Side-chain changes in a minibinder against a Streptomyces anti-sigma factor antagonist

The surface that the binder covered on the Streptomyces anti-sigma factor antagonist combined a largely nonpolar patch, formed by several helices, with an acidic, proline-containing loop. The binder was a helical protein of 65 residues. All structures were computed, and every reported change in binding came from a model's assessment of the predicted interface rather than from measurement.

Target sequence: MPQGASHATPDAAPGSDAAAGDLCRLPDHPDPAPYARTSRVGGYTVVALHGEIDIAGLAGVGPALDAATGARAPEVVVDLTPTTFFDCSGLGLLCRAHRRVAERGGRLRLVCDDPLILRTLRVGGLLDVLGPVATLEDAVGEE

Starting binder sequence: SMSGFFAILNPIRKIIKTQPLTPRQRRKLIRRLEGIKQFIQDNMPKEEGAQEAIEQIDELIKMLQ

The two are predicted to dock like this:
């Protein structure tokens, strides 16, 4: 059971407006550094982003996305399943990846089923552009 | 549209004005505000309301410092 302290949950805190969702969560503990894991699945390069994707975390994940999206006609899946926080810096990261793939005649797909991250994508105008699917299996199984 | 970004900024302003924040929480908010500002500057700097949002972000960062 969660503690009943006045600052124990985001739902009870001032400013826990649904529109501000994930971006107003302020846990007071250190967070692990983010990292990317790259793999090959089917014809796709899958880049899974782990941890908190904010401005301080971009150096931990950006180079892997640049490598994956810099190939000729890249077929890339960005997998946000292990992402634990995602703000507008993450939007910029995905915009860059999408642009790099488009410039090279490739394809970029996004895996995300976290409603808070999906809301951030909507704020940034990327939800329809990236058309996220709920699972990696869906992303790599579709033509 | 810039309305989604103002919907984010208004609750952040309320948090800053009404809650005690630890130094770690202040740093997290500054990072998030910097991320919003950078995204606007890179992707929609000429959108109506963009400069107002940037000015509000700069004010909020100053309040957190």
């Amino acid at each position: 059971m969660p503690q009943g302290a006045s600052h124990a949950t985001p739902d009870a805190a001032p400013g826990s407006d649904a529109a501000a969702g994930d971006l107003c969560r302020l846990p007071d503990h250190p967070d692990p550094a983010p990292y990317a894991r790259t793999s090959r699945v089917g014809g796709y390069t899958v880049v899974a982003l782990h941890g908190e994707i904010d401005i301080a975390g971009l150096a931990g994940v950006g180079p892997a996305l640049d490598a994956a999206t810099g190939a000729r006609a890249p077929e890339v899946v960005v997998d946000l399943t292990p992402t634990t926080f995602f703000d507008c810096s993450g939007l910029g990261l995905l915009c860059r990846a999408h642009r790099r793939v488009a410039e090279r005649g490739g394809r970029l797909r996004l895996v995300c089923d976290d409603p808070l991250i999906l809301r951030t994508l909507r704020v940034g105008g990327l939800l329809d552009v990236l058309g996220p699917v709920a699972t990696l299996e869906d992303a790599v199984g579709e033509e | 549209s810039m309305s989604g970004f103002f919907a984010i900024l208004n609750p952040i302003r309320k948090i800053i004005k009404t809650q005690p924040l630890t130094p770690r929480q202040r740093r997290k908010l500054i990072r998030r505000l910097e991320g919003i500002k950078q995204f606007i500057q890179d992707n929609m700097p000429k959108e109506e309301g963009a400069q107002e949002a940037i000015e509000q972000i700069d004010e909020l960062i100053k309040m957190l410092q």

At the start, the binder's first helix placed Phe5, Ile8 and Ile15 against a patch comprising target Leu23, Cys24, Cys88 and Val123. Its second helix ran from the acidic loop around target Asp28 and Asp31 to the helix bearing target Leu91 and Cys95. Each round modified the best design so far.

Round 1 introduced N43E in the second helix, and the modelled interaction got stronger. Binder Asn43 had only grazed target Cys95, whereas Glu43 rested against it and formed a salt bridge with target Arg99. The longer, negatively charged side chain probably suited this basic spot on the target. The change was kept.

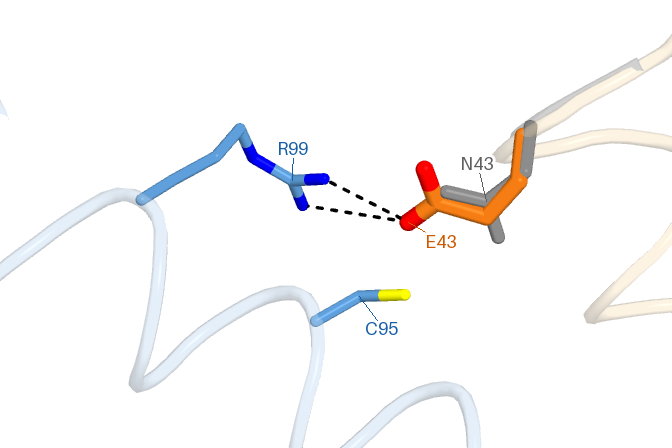
N43E is shown near target Cys95 and Arg99, with the old side chain in gray, the new one in orange and target residues in blue. The close-ups each come from a single predicted structure, whose polar contacts are dashed; the discussion ignores those that don't recur across predictions.

In round 2, K28R in the second helix left predicted affinity essentially unchanged. Binder Lys28 already hydrogen-bonded to the backbone of target Pro27 and His29 and paired with target Asp31. Arginine preserved these interactions, adding packing against target Leu26 and Pro27 and a salt bridge to target Glu52. The additions brought no evident benefit, suggesting that either basic residue satisfied the loop, and lysine stayed.

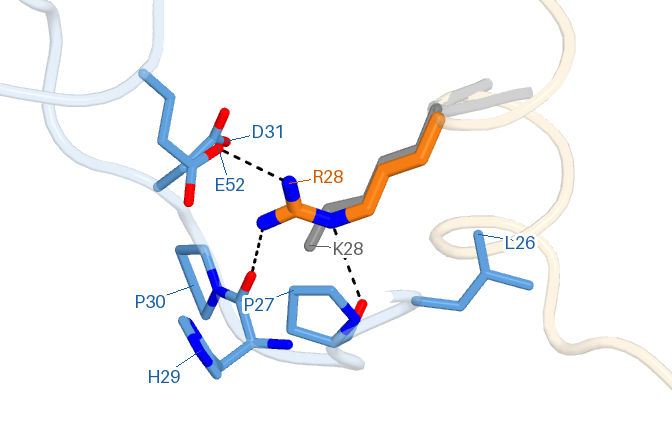
K28R is shown with target Leu26, Pro27, His29, Pro30, Asp31 and Glu52.

Round 3 tested T22S, in the loop between the first two helices, and it was predicted to be tolerated, without gain. Serine kept the hydrogen bond to target Asp28 but, lacking threonine's methyl group, no longer packed against it. Binder Pro11 also lost its contact with target Cys24. Neither loss appeared to matter much, and the change was not adopted.

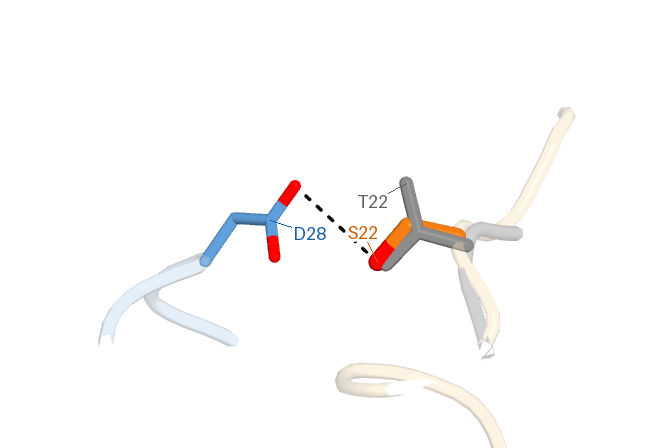
T22S is shown beside target Asp28.

Round 4 combined P11K+Q38N, which was expected to enhance affinity. In the first helix, binder Pro11 had touched target Cys24, and Lys11 reached target Ala20 as well. In the second, binder Gln38 had no stable contact and Asn38 only brushed target Ile55. Binder Arg31 also gained a salt bridge to target Asp31. Wider packing and the removal of a proline from a helix were plausible reasons, although neither change was tested alone. Both were carried forward.

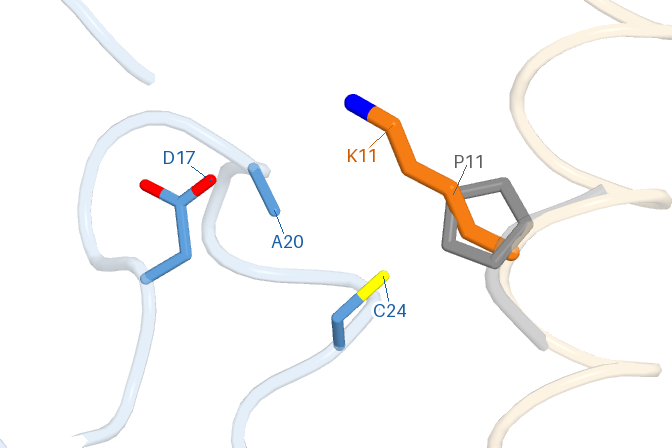
P11K is shown with target Asp17, Ala20 and Cys24.

Round 5 applied K28R to this updated design, and the modelled interaction stayed about as strong. Arginine retained both backbone hydrogen bonds and leaned on target Pro27, but its salt bridge went to target Glu52 in place of Asp31. Trading one acidic partner for another seemed an even exchange, and the binder kept Lys28.

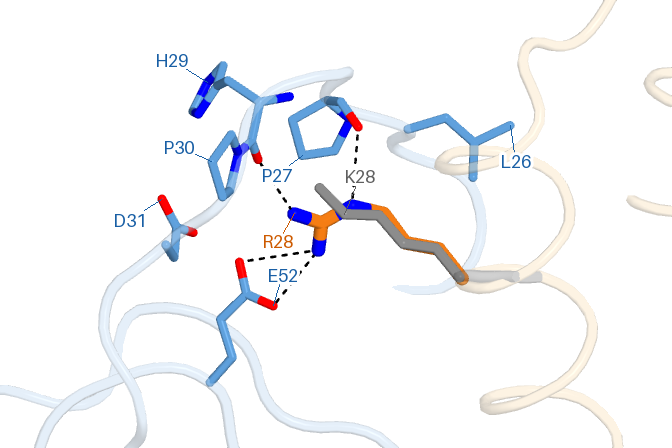
K28R is shown among target Leu26, Pro27, His29, Pro30, Asp31 and Glu52.

In round 6, L21F+F39S was predicted to be severely damaging. Binder Leu21, in the loop, had made only marginal contact with target Leu26, while binder Phe39, in the second helix, had covered target Leu91, Gly92, Cys95 and Gly124. The variant could not be placed reliably on the target, so its contacts were unknown. Replacing a well-packed ring with a small polar group was the likelier cause, though L21F may have contributed. The pair was discarded.

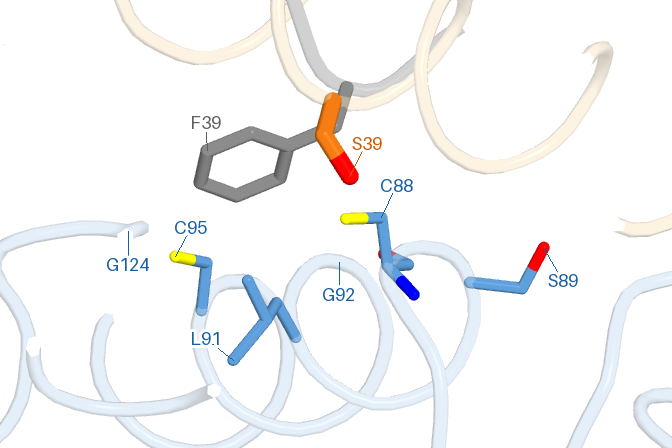
F39S is laid onto the earlier design's pose, near target Leu91, Gly92, Cys95 and Gly124.

Round 7 brought together T22S+K28R, a combination computed to be neutral. Binder Ser22 kept only the hydrogen bond to target Asp28, and binder Arg28 held the loop backbone while pairing with target Asp31 and Glu52. Elsewhere, binder Lys11 gained a salt bridge to target Asp17, and binder Arg31 lost its bridge to target Asp31. The result matched those of the separate changes, and the best design so far stood.

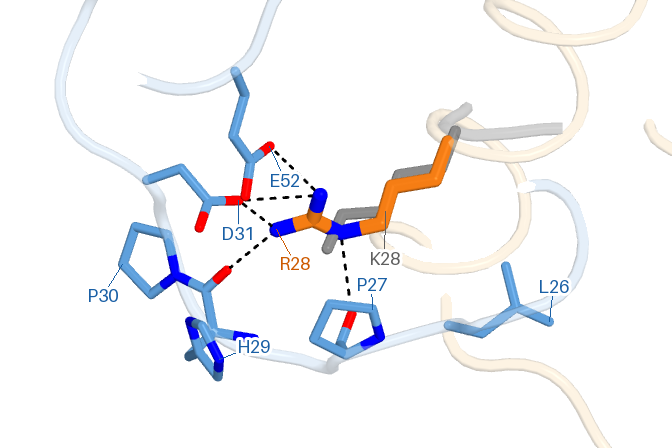
K28R is shown beside target Glu52 and loop residues including Pro27, His29 and Asp31.

Round 8 made the change E52D in the third helix, with no appreciable effect on predicted binding. Neither glutamate nor aspartate at binder position 52 made steady contact with the target, so shortening the side chain while preserving its charge presumably left the interface undisturbed. Glutamate was retained.

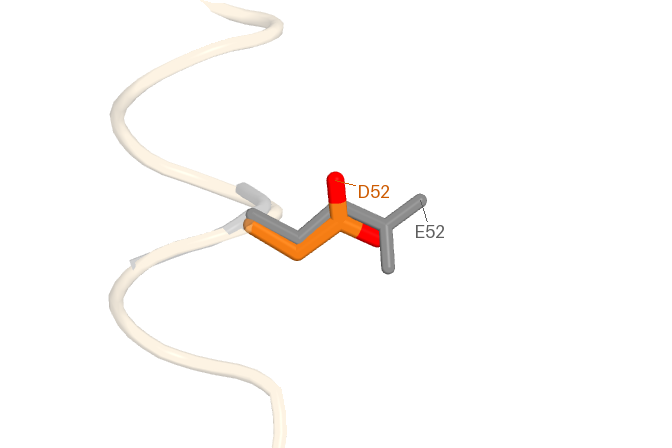
E52D is shown with no target residue close enough to be drawn.

In round 9, R26K+K28R was predicted to be tolerated but offered no advantage. Binder position 26, in the second helix, had no lasting target contact with either side chain. Binder Arg28 again added packing on target Pro27 and a bridge to target Glu52 to the contacts lysine had made. A richer set of contacts thus did not guarantee a stronger modelled interaction. Neither change was kept.

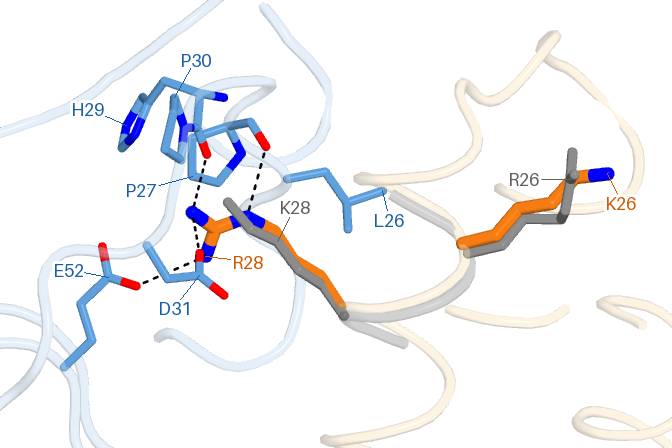
R26K+K28R is shown with target Leu26, Pro27, His29, Pro30, Asp31 and Glu52.

Round 10 introduced I8H+I36K, and the modelled interaction got much weaker. Binder Ile8, in the first helix, had lain against target Leu23, and binder Ile36, in the second, against target Cys88. No dependable binding arrangement emerged for the variant. Burying polar or charged groups against nonpolar residues is generally costly, which could explain the result, but the share of each change was unresolved. Both isoleucines remained.

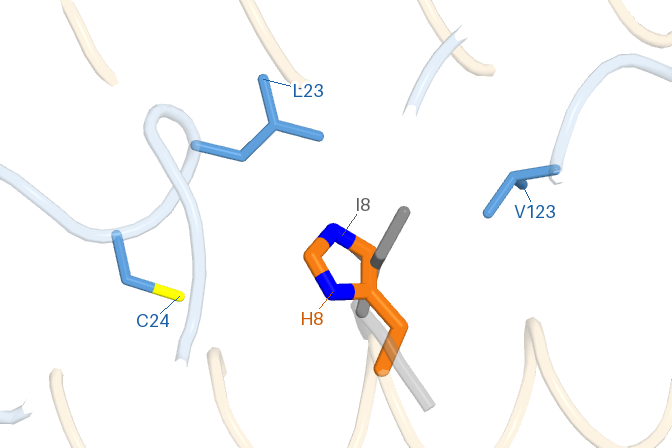
I8H is laid onto the earlier design's pose, near target Leu23, Cys24 and Val123.

Round 11 tested R24I+G35S, both in the second helix, and the pair was expected to reduce affinity. Binder Ile24 still lay against target Asp28, His29 and Pro30 but could not reproduce arginine's salt bridge to that aspartate. Binder Ser35 packed against target Cys88 and Ser89, which glycine had scarcely reached, and hydrogen-bonded to target Asp87 and Ser89. Binder Arg31 lost its bridge to target Asp31. The lost charge pairing may have outweighed the new hydrogen bonds, or serine may itself have fitted poorly. Both changes were dropped.

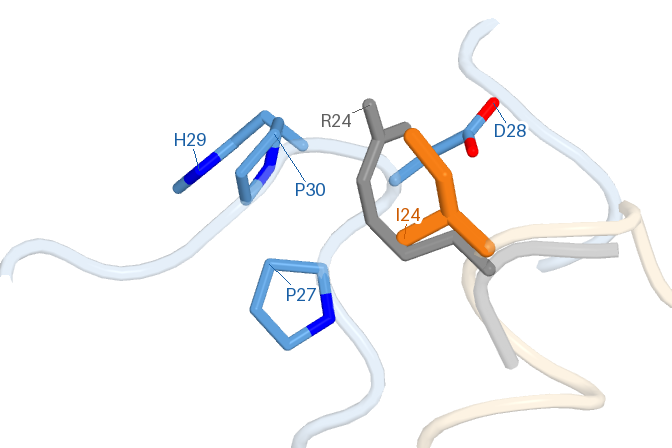
R24I is shown with target Pro27, Asp28, His29 and Pro30.

Round 12 combined K11R+I12M+T22S+E47V, which was computed to be favorable. Binder Arg11 kept lysine's contacts with target Ala20 and Cys24 and added packing and a salt bridge with target Asp17. Binder Met12 reached target Leu23, where the shorter, branched isoleucine had made no steady contact. Binder Ser22 kept the hydrogen bond to target Asp28 without threonine's packing, and binder loop position 47 had no stable partner before or after. Since T22S had been neutral earlier, the first-helix changes offered the most plausible explanation, although neither was isolated. All four were carried forward.

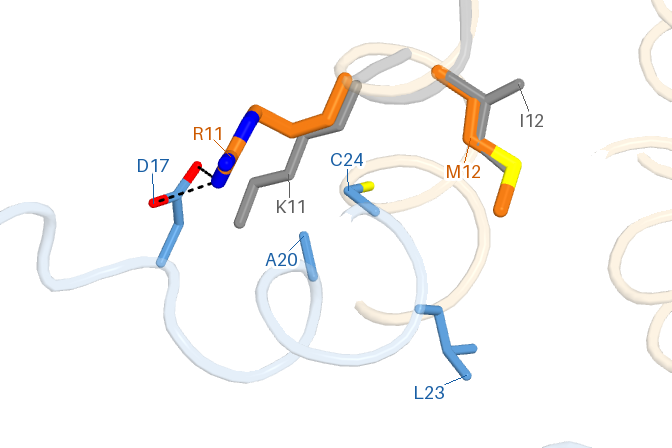
K11R+I12M is shown with target Asp17, Ala20, Leu23 and Cys24.

With R24I+K28F in round 13, the modelled interaction got weaker. Binder Ile24 touched target Asp28 and His29 but lost the salt bridge and the contact with target Pro30. Binder Phe28 merely rested on target Pro27, giving up lysine's backbone hydrogen bonds and its bridge to target Asp31. Nonpolar side chains appeared to be a poor match for a loop presenting carboxylates and backbone carbonyls, consistent with round 11. The pair was rejected.

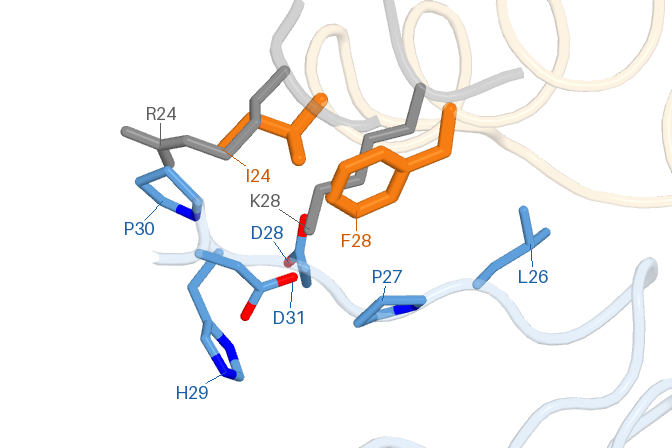
R24I+K28F is shown along the target loop from Leu26 to Asp31.

Round 14 introduced A7G+R24Y+G35Y+E43D, a set computed to be highly unfavorable. Binder Ala7 had lightly touched target Ala20, binder Gly35 had sat near target Cys88 and Ser89, and binder Arg24 and Glu43 had paired with target Asp28 and Arg99, respectively. The variant's position was too uncertain to assign contacts. Glycine could have loosened the first helix, the tyrosines could have removed a charge pair and crowded the interface, and aspartate could have fallen short of its partner. These possibilities could not be separated, and none of the changes was kept.

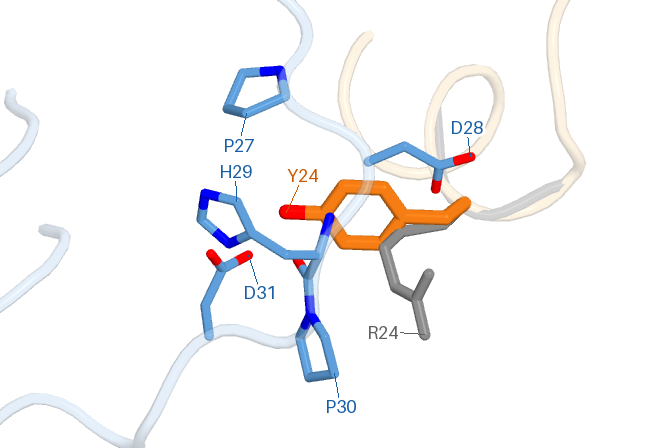
R24Y is laid onto the earlier design's pose, beside target Pro27 through Asp31.

In round 15, F39T alone was expected to reduce affinity sharply. With the ring that had covered target Leu91, Gly92, Cys95 and Gly124 gone, the prediction gave no trustworthy placement of the binder. This isolated the importance of binder Phe39 and supported the reading of round 6. The target's two glycines probably left a hollow that phenylalanine could fill and that serine or threonine could not. Phenylalanine stayed.

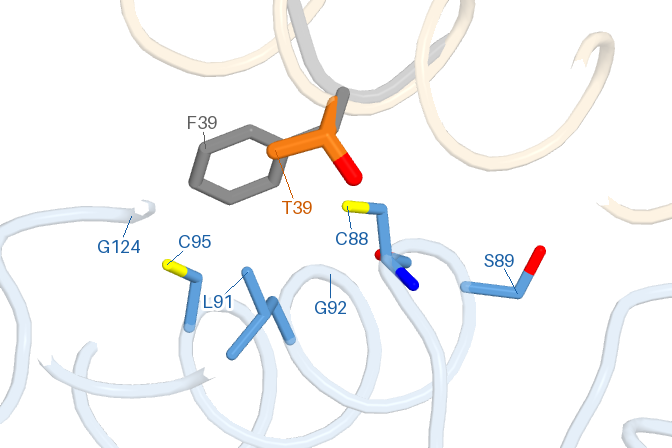
F39T is laid onto the earlier design's pose, near target Leu91, Gly92, Cys95 and Gly124.

Round 16 tested F5S+R11F in the first helix, and it was predicted to be very damaging. Binder Phe5 had contacted target Val123, and binder Arg11 had lain along target Asp17, Ala20 and Cys24. The new contacts could not be established because the modelled complex was unreliable. Loss of the nonpolar contact, loss of the salt bridge to target Asp17, or both may have been responsible. The changes were discarded.

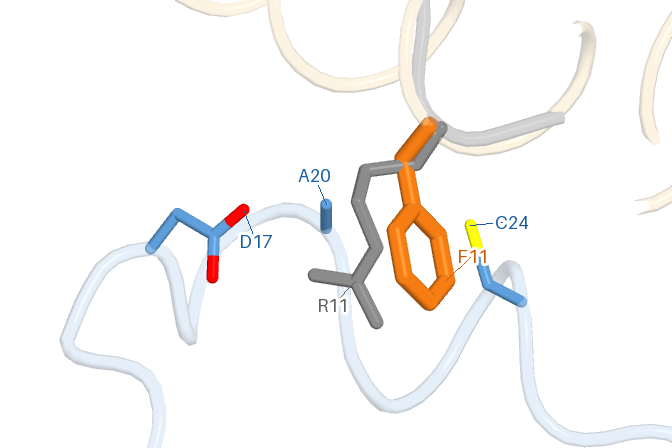
R11F is laid onto the earlier design's pose, near target Asp17, Ala20 and Cys24.

The best design overall came from round 12 and differed from the start by P11R+I12M+T22S+Q38N+N43E+E47V. Its interface was predicted with confidence, and its modelled interaction was far stronger than that of the starting binder.

Final binder sequence: SMSGFFAILNRMRKIIKTQPLSPRQRRKLIRRLEGIKNFIQDEMPKVEGAQEAIEQIDELIKMLQ

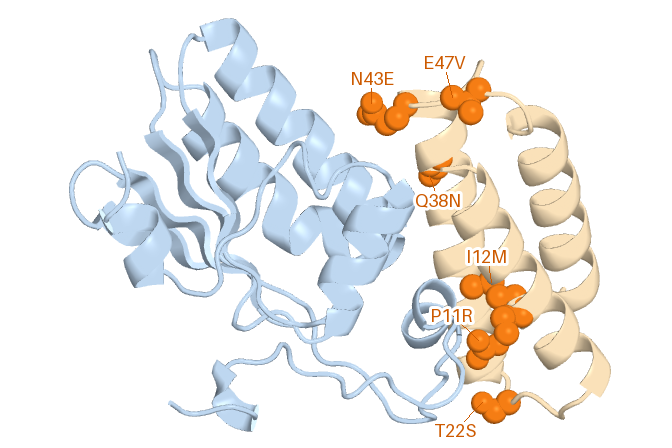
The whole final complex is shown with the target in pale blue, the binder in pale orange and side chains that differ from the start as orange spheres.

Overall, the predictions favored a nonpolar center flanked by complementary charges. The clearest requirement was a large nonpolar side chain at binder position 39, met by phenylalanine over target Gly92 and Gly124. Combined changes also pointed to hydrophobic residues at binder positions 5, 8, 12 and 36, facing target Leu23, Cys88 and Val123. At the edges, the predictions favored binder Glu43 opposite target Arg99 and, less directly, binder Arg11 near target Asp17, binder Arg24 at target Asp28, and lysine or arginine at binder position 28 along the acidic loop. Serine and threonine served about equally at binder position 22. The computed results argued against small or polar replacements in the nonpolar center and against removing positive charge opposite the loop, and they gave no support for enlarging binder Gly35, although that position was never changed alone.